Biochemist: The starting design is a nanobody against a phospholipid/glycerol acyltransferase domain-containing protein from Pseudomonadota.

Target: MFRYLVNKFIKLDYVKDLYKEKYDELKQTHNFWAKVLEYLKITYSVNSLENIPDKGPVIIVSNHPFGLLDGLIISSIVSNIRNDYRILINQEITQIDLIKKYLLPIKFSEITEDIKNNIKSKKNAIKFVNDGGLLILFPSGEVATSKFIFDEPKERNWKPLVGSIIKKTDCKIIPVYFKGKNSFLFQAIGFLSDPLRRVLFIRELLNKSKNNFSLKIGKSINSKKFIDWNNSRVADYLKKQVLELN

Nanobody: EVQLVESGGGLVQPGGSLRLSCAASGFRFKAFFLSWVRQAPGKGLEWIGRIFNPENILYNPSLKSLVTISRDNSKNTLYLQMNSLRAEDTATYYCAREKELTMRYDGNIDELAYWGQGTTVTVSS

Folding the sequences together gives this model.
């Protein structure tokens, strides 16, 4: 109860107030994501933007060190290039009406009901890509963390779902690497409790609103490479390709 | 090799209009922001603005009412339209490109790595 109320109060009230205040401006803008980044005073630099095709079937796979910011930045970049894209994301943010058309909701859990819902989202994602669209996904399903107080945050194991989607597509796979990590304070609290880690992660996310982020975009990988691979092998390989861009 | 070549400068009367062009080659033109910068005689560099596409243009606030930046990706050409020109608009005008793509909300001349040779605009009776 208390943890839920703290997360709701800090995250939802701030974001909801900003959204209501700027709604008409956001509705008129072509690049919703870029305008949100501007309001949050978030800047970024990206190498090799030309590696993202401006048309045709694409899957972008990325590590997930900053949570919401990762999606905002990649979506802003892609929206400057093309409009035919979708983001495979946690169902929670599907409530924002101005971005619903870009979202494919998914739940990263082992619960049977979530698995059934994911089958529909997976089919929709595969069809969208094979029809020539660009799909953005974060195969870990969660933000990178560290296991020990002084260790660097590590990208979680990537879910086999990425392999099951990719093997049914004929597309270019574009690896994207976000440089950086969560704050040292967040890492320290991670050894105490998961609920406290979530609260401080939201605060750290807001604290990052004044920072410049750095991304690297890798060369394309043909999805047909993986036709005979098991799903976990695809996930492990792509995770390695992303992390080696560092 | 990245090449940027400005043209369209010359003598113009106060109140007049002028359109500058920048022909680009040696890179995927549409993949980059392109910038205009000017330098009045005896002055420092002044950033004018940059463009990625019609929905993503950033202007120096002090020049926004004076200038319009556009690009034609089919011709690999960047444009600067200037209207109601004044004597203080006399300068050498440069187009430039950053080494890497950077999203910023202000002008930063220090990030510009590739420059043209410039075209001179003189506003005088």
């Amino acid at each position: 109860m208390f943890r839920y109320l703290v997360n709701k109060f800090i995250k939802l009230d701030y974001v909801k107030d900003l959204y209501k205040e700027k709604y008409d401006e956001l509705k008129q803008t072509h690049n919703f994501w870029a305008k949100v980044l501007e309001y949050l005073k978030i800047t970024y630099s990206v190498n090799s933007l030309e590696n993202i095709p401006d048309k045709g079937p694409v899957i972008i796979v990325s590590n997930h060190p900053f949570g919401l910011l990762d999606g905002l930045i990649i979506s802003s970049i892609v929206s400057n290039i093309r409009n035919d894209y979708r983001i495979l994301i946690n169902q929670e943010i599907t409530q924002i009406d101005l971005i619903k058309k870009y979202l494919l909701p998914i739940k990263f859990s082992e619960i049977t009901e979530d698995i059934k819902n994911n089958i529909k989202s997976k089919k929709n994602a595969i069809k969208f890509v094979n029809d020539g669209g660009l799909l953005i996904l974060f195969p870990s399903g969660e933000v990178a963390t560290s296991k020990f107080i002084f260790d660097e945050p590590k990208e979680r194991n990537w879910k086999p779902l990425v392999g099951s989607i990719i093997k049914k597509t004929d597309c270019k796979i574009i690896p994207v690497y976000f440089k950086g990590k969560n704050s040292f304070l967040f890492q320290a609290i991670g050894f105490l409790s998961d609920p406290l880690r979530r609260v401080l992660f939201i605060r750290e996310l807001l604290n990052k609103s004044k920072n410049n982020f750095s991304l690297k975009i890798g060369k394309s990988i043909n999805s047909k490479k993986f036709i005979d691979w098991n799903n976990s092998r695809v996930a492990d390989y792509l995770k390695k390709q992303v992390l080696e861009l560092n | 090799e990245v090449q940027l070549v400005e043209s369209g400068g010359g003598l113009v009367q106060p109140g007049g209009s002028l359109r500058l062009s920048c022909a680009a080659s040696g890179f995927r033109f549409k993949a980059f922001f392109l910038s205009w910068v000017r330098q009045a005689p005896g002055k420092g560099l002044e950033w004018i603005g940059r463009i990625f596409n019609p929905e993503n243009i950033l202007y120096n606030p002090s020049l926004k009412s004076l200038v319009t930046i556009s690009r034609d990706n089919s011709k690999n050409t960047l444009y600067l339209q200037m209207n109601s020109l004044r004597a203080e608009d006399t300068a050498t005008y440069y187009c430039a490109r950053e080494k890497e793509l950077t999203m910023r909300y202000d002008g930063n001349i220090d990030e510009l790595a590739y420059w043209g040779q410039g075209t001179t605009v003189t506003v005088s009776s």

How does it sit?

Structural biologist: Every structure and binding outcome here is predicted by computation, not measured. Numbering runs sequentially along each chain, without an antibody scheme. CDR3 lies along a target strand, with L101 and M103 making backbone hydrogen bonds to target V46 and Y44, and Y105 resting against target E38, I42 and T43. In CDR1, R28 meets target E50 and K30 forms a salt bridge with target D54. CDR2 reaches target H30 and N80.

Biochemist: What does L101->F do in CDR3?

Structural biologist: Predicted binding is greatly improved, and this variant becomes the working design. Phenylalanine keeps leucine's backbone bond and its packing against target V46 and L49, and adds target Y44. The larger ring probably covers this hydrophobic patch more fully.

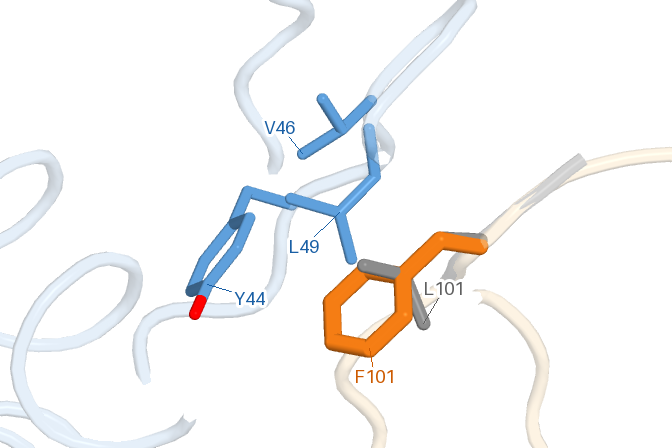
L101->F beside target Y44, V46 and L49, with the old side chain gray, the new one orange and target residues blue. Dashes in these pictures mark polar contacts in a single prediction; only those that persist from model to model count as bonds in the text.

Biochemist: And R28->Y, E55->L and T102->H, one in each CDR?

Structural biologist: The variant ranks better, so all three carry forward. H102 packs against target S45, which threonine only grazes, while Y28 and L55 keep their predecessors' packing against target E50 and H30. The fuller contact at 102 may help, but its effect is not isolated.

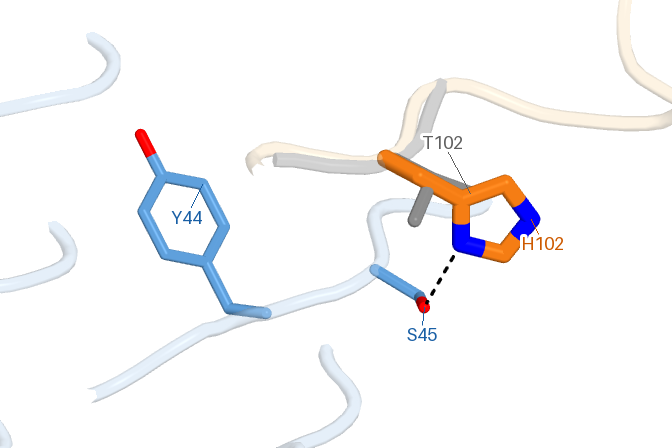
T102->H beside target Y44 and S45.

Biochemist: What about F52->L with L55->E in CDR2?

Structural biologist: The pair is computed to be favorable and joins the working design. L52 keeps target N80 but gives up target L49. The restored glutamate packs against target T29 and H30 and hydrogen-bonds to the backbone of H30 and N31. That polar loop plausibly suits glutamate better than leucine, though either substitution could be responsible.

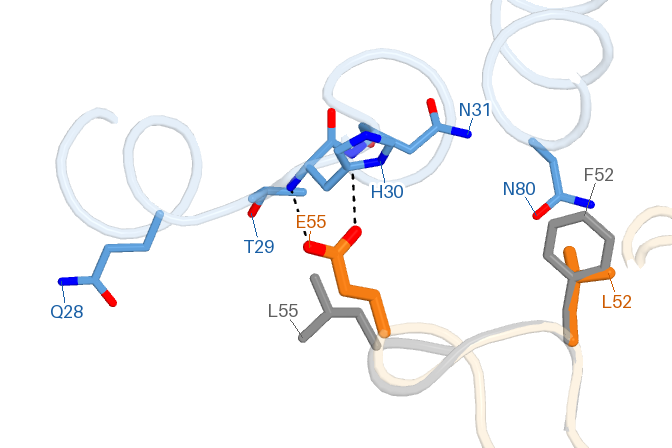
L55->E and F52->L near target T29, H30, N31 and N80, with the old binder laid onto the new pose.

Biochemist: How does F101->P fare?

Structural biologist: It ranks far worse and is set aside. No reliable pose emerges. Proline lacks both the backbone NH for pairing with target V46 and the aromatic ring that covers target Y44 and L49, which probably explains the drop.

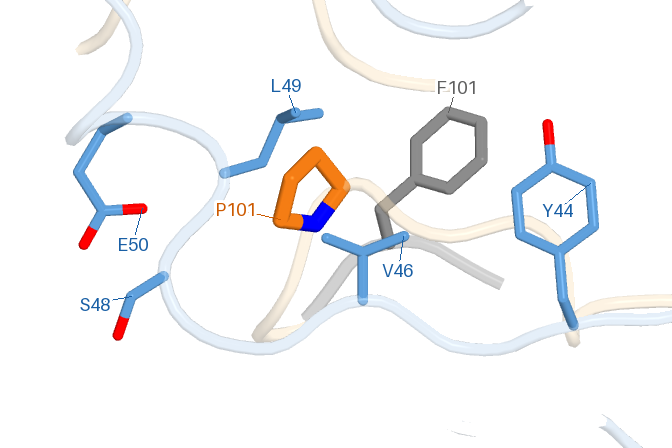
F101->P laid onto the earlier pose, near target Y44, V46 and L49.

Biochemist: What happens with F32->L in CDR1 and Y105->A in CDR3?

Structural biologist: Predicted binding is reduced, and neither is kept. Leucine only brushes target L49, where phenylalanine packs. Alanine loses tyrosine's hydrogen bonds to the backbone of target L37 and I42, along with the surrounding packing. Either loss could matter.

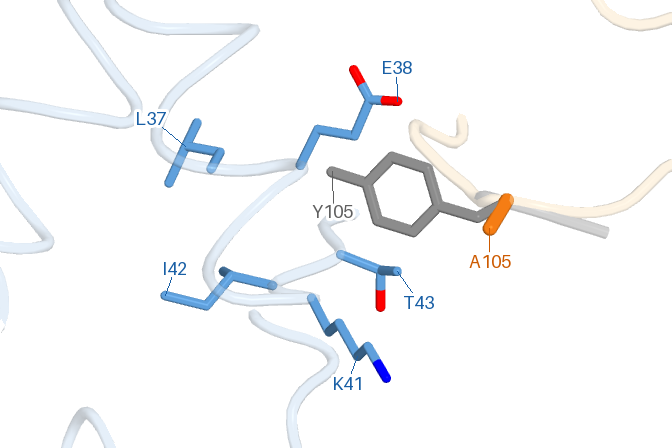
Y105->A beside target L37, E38, K41, I42 and T43.

Biochemist: And Y28->I with M103->N?

Structural biologist: Together they are predicted to destabilize the complex strongly, so the working design stands. Tyrosine packs against target E50 and D54 and bonds to the I52 backbone, whereas isoleucine hardly reaches that loop. N103 keeps the strand pairing and adds hydrogen bonds to the backbone of target I42 and Y44, so new hydrogen bonds do not guarantee a gain.

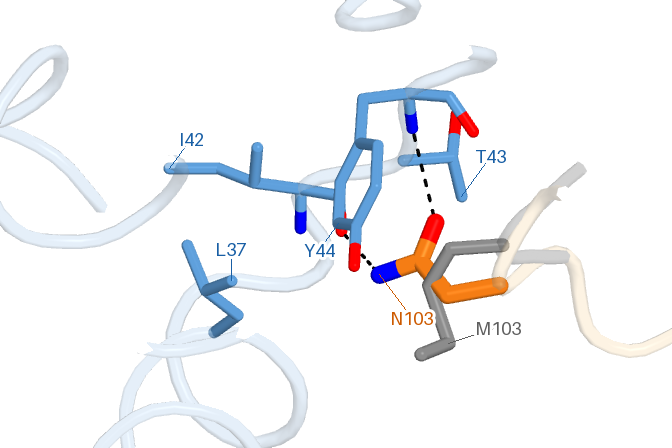
M103->N beside target I42, T43 and Y44.

Biochemist: What about the neighbors F101->H and H102->Y?

Structural biologist: That variant ranks far worse and is dropped. H101 touches the same target residues as phenylalanine, while Y102 replaces a hydrogen bond to target S45 with packing. The cost may come from that lost bond or from placing a more polar ring on the hydrophobic patch.

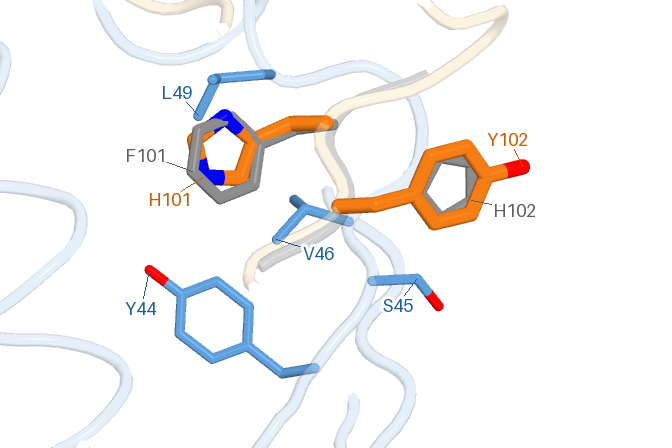
F101->H and H102->Y beside target Y44, S45, V46 and L49.

Biochemist: How do A31->V, F101->Y and Y105->F work together?

Structural biologist: They are computed to be unfavorable, and none carries forward. In CDR1, valine adds target I81 to alanine's contact with target L49. Y101 preserves phenylalanine's contacts. F105 still packs but, lacking the hydroxyl, loses the bonds to the backbone of target L37 and I42. That is one possible cause among the three changes.

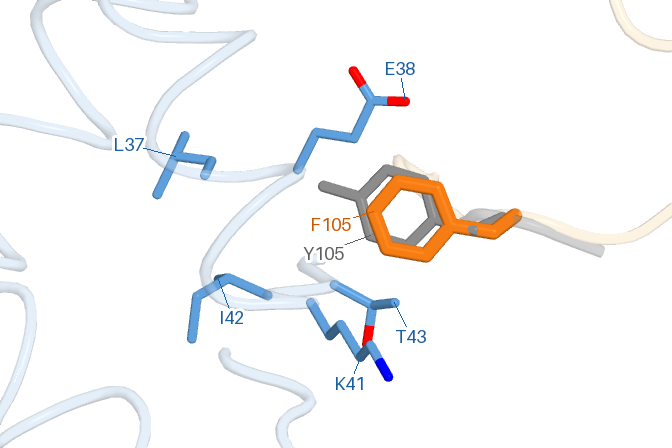
Y105->F beside target L37, E38, K41, I42 and T43.

Biochemist: And K30->H, E100->Q and F101->H?

Structural biologist: Predicted binding is sharply reduced, and the variant cannot be placed with confidence. The working design keeps K30 and E100, which hydrogen-bond to the target backbone at I81 and S48. Glutamine would remove a negative charge near target E50, but any benefit fails to rescue this combination. Histidine at 101 is again a suspect, though not isolated.

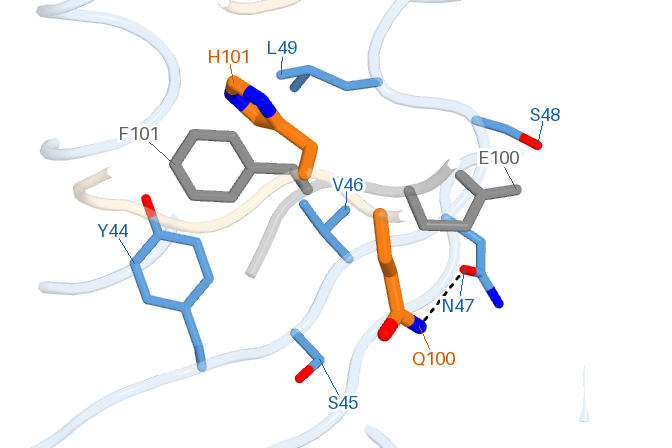
F101->H and E100->Q beside target Y44, V46, N47, S48 and L49.

Biochemist: What does L52->T do alone?

Structural biologist: It ranks far worse, so leucine stays. Leucine rests against target N80, while threonine makes no lasting contact and is probably too short. Binder E55 also loses its bond to target N31, suggesting that the effect spreads along CDR2.

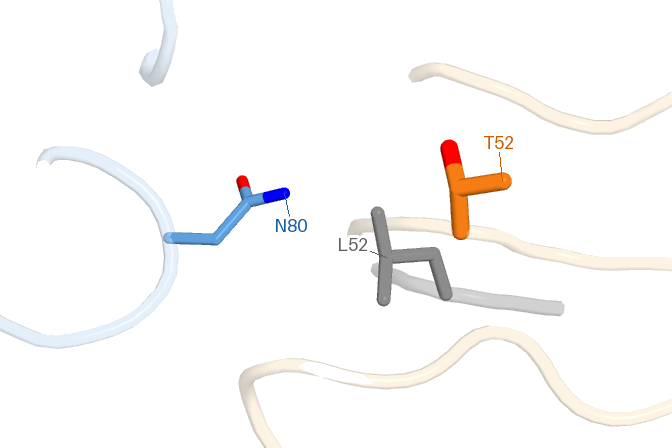
L52->T beside target N80.

Biochemist: What about K30->S with E100->G?

Structural biologist: The pair is computed to be highly unfavorable and is discarded. Without a dependable pose, I can only infer why. Both residues probably lack the reach for the bonds to target I81 and S48, and glycine may loosen CDR3 just before its paired strand.

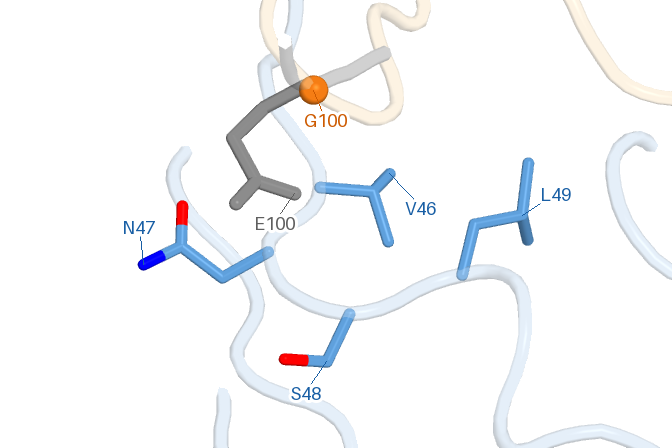
E100->G laid onto the earlier pose, near target N47 and S48.

Biochemist: And F32->D, F101->L and Y105->R?

Structural biologist: This variant ranks far worse, and the working design holds. Its position on the target is uncertain. Leucine at 101 already ranks well below phenylalanine, and aspartate would bring a charge against hydrophobic target L49. Arginine's share cannot be separated out.

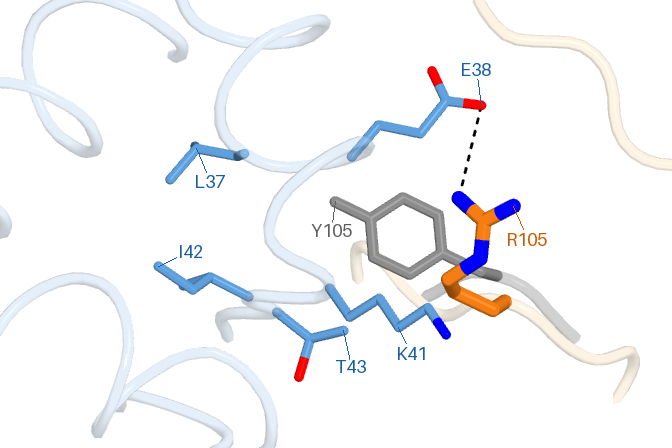
Y105->R beside target L37, E38, K41, I42 and T43.

Biochemist: How does Y28->G fare?

Structural biologist: It is predicted to destabilize the complex greatly and is not kept. Glycine gives up the packing against target E50 and D54 and the bond to the I52 backbone. This target loop appears to need a side chain long enough to reach it.

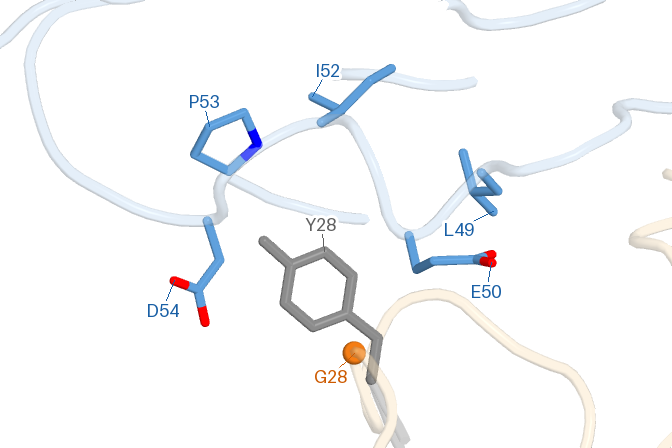
Y28->G beside target E50, I52 and D54.

Biochemist: What about F32->L by itself?

Structural biologist: Predicted binding is greatly reduced, so phenylalanine stays. Contact with target L49 fades, and binder Y28, E55 and E100 lose hydrogen bonds to the target backbone, so the ring may help seat all three loops. This substitution could account for the earlier decline with Y105->A, although the contacts do not explain why that pair suffers less.

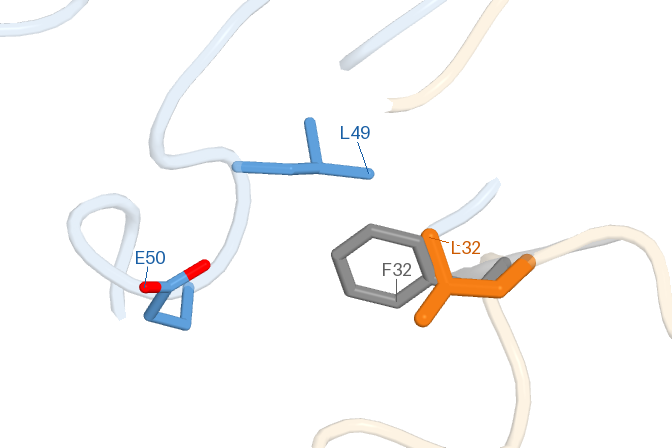
F32->L beside target L49 and E50.

Biochemist: And Y28->R with A31->I?

Structural biologist: The variant ranks better and becomes the working design. Arginine trades tyrosine's packing for a hydrogen bond to the backbone of target E50 and keeps the one to I52. Its charge may also suit this acidic loop. Isoleucine extends alanine's contact with target L49 to E50. Neither substitution can take the credit alone.

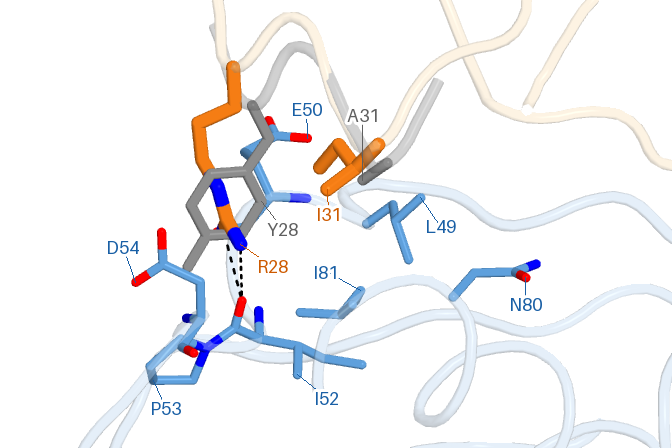
Y28->R and A31->I beside target L49, E50, I52 and D54.

Biochemist: Which design ranks best overall?

Structural biologist: This one, which ranks far better than the start. It carries A31->I, F52->L, L101->F and T102->H, with R28 and E55 back as they began, and its interface is predicted with confidence.

Final design: EVQLVESGGGLVQPGGSLRLSCAASGFRFKIFFLSWVRQAPGKGLEWIGRILNPENILYNPSLKSLVTISRDNSKNTLYLQMNSLRAEDTATYYCAREKEFHMRYDGNIDELAYWGQGTTVTVSS

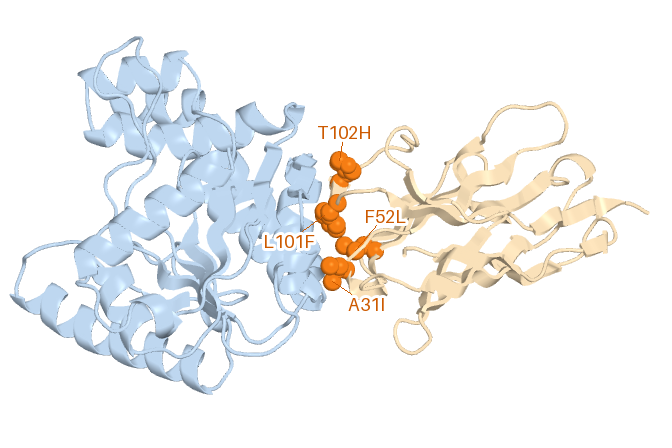
The whole final complex, with the target pale blue, the binder pale orange and side chains that differ from the start as orange spheres.

Biochemist: So what does this target want from a binder?

Structural biologist: The predictions favor a CDR3 whose backbone at 101 and 103 pairs with target V46 and Y44. Single substitutions give the clearest preferences: phenylalanine at 101 over target Y44, V46 and L49, phenylalanine at 32 against target L49, leucine rather than threonine at 52, and a substantial side chain at 28, where tyrosine and arginine both hydrogen-bond to the target backbone.

Combined substitutions give less direct support to isoleucine at 31, methionine at 103, and the hydrogen-bonding side chains of binder K30, E55, E100, H102 and Y105. The predictions argue against proline at 101, probably against polar rings there too, and against shortening the side chains at 28, 32 or 52 until they no longer reach the target.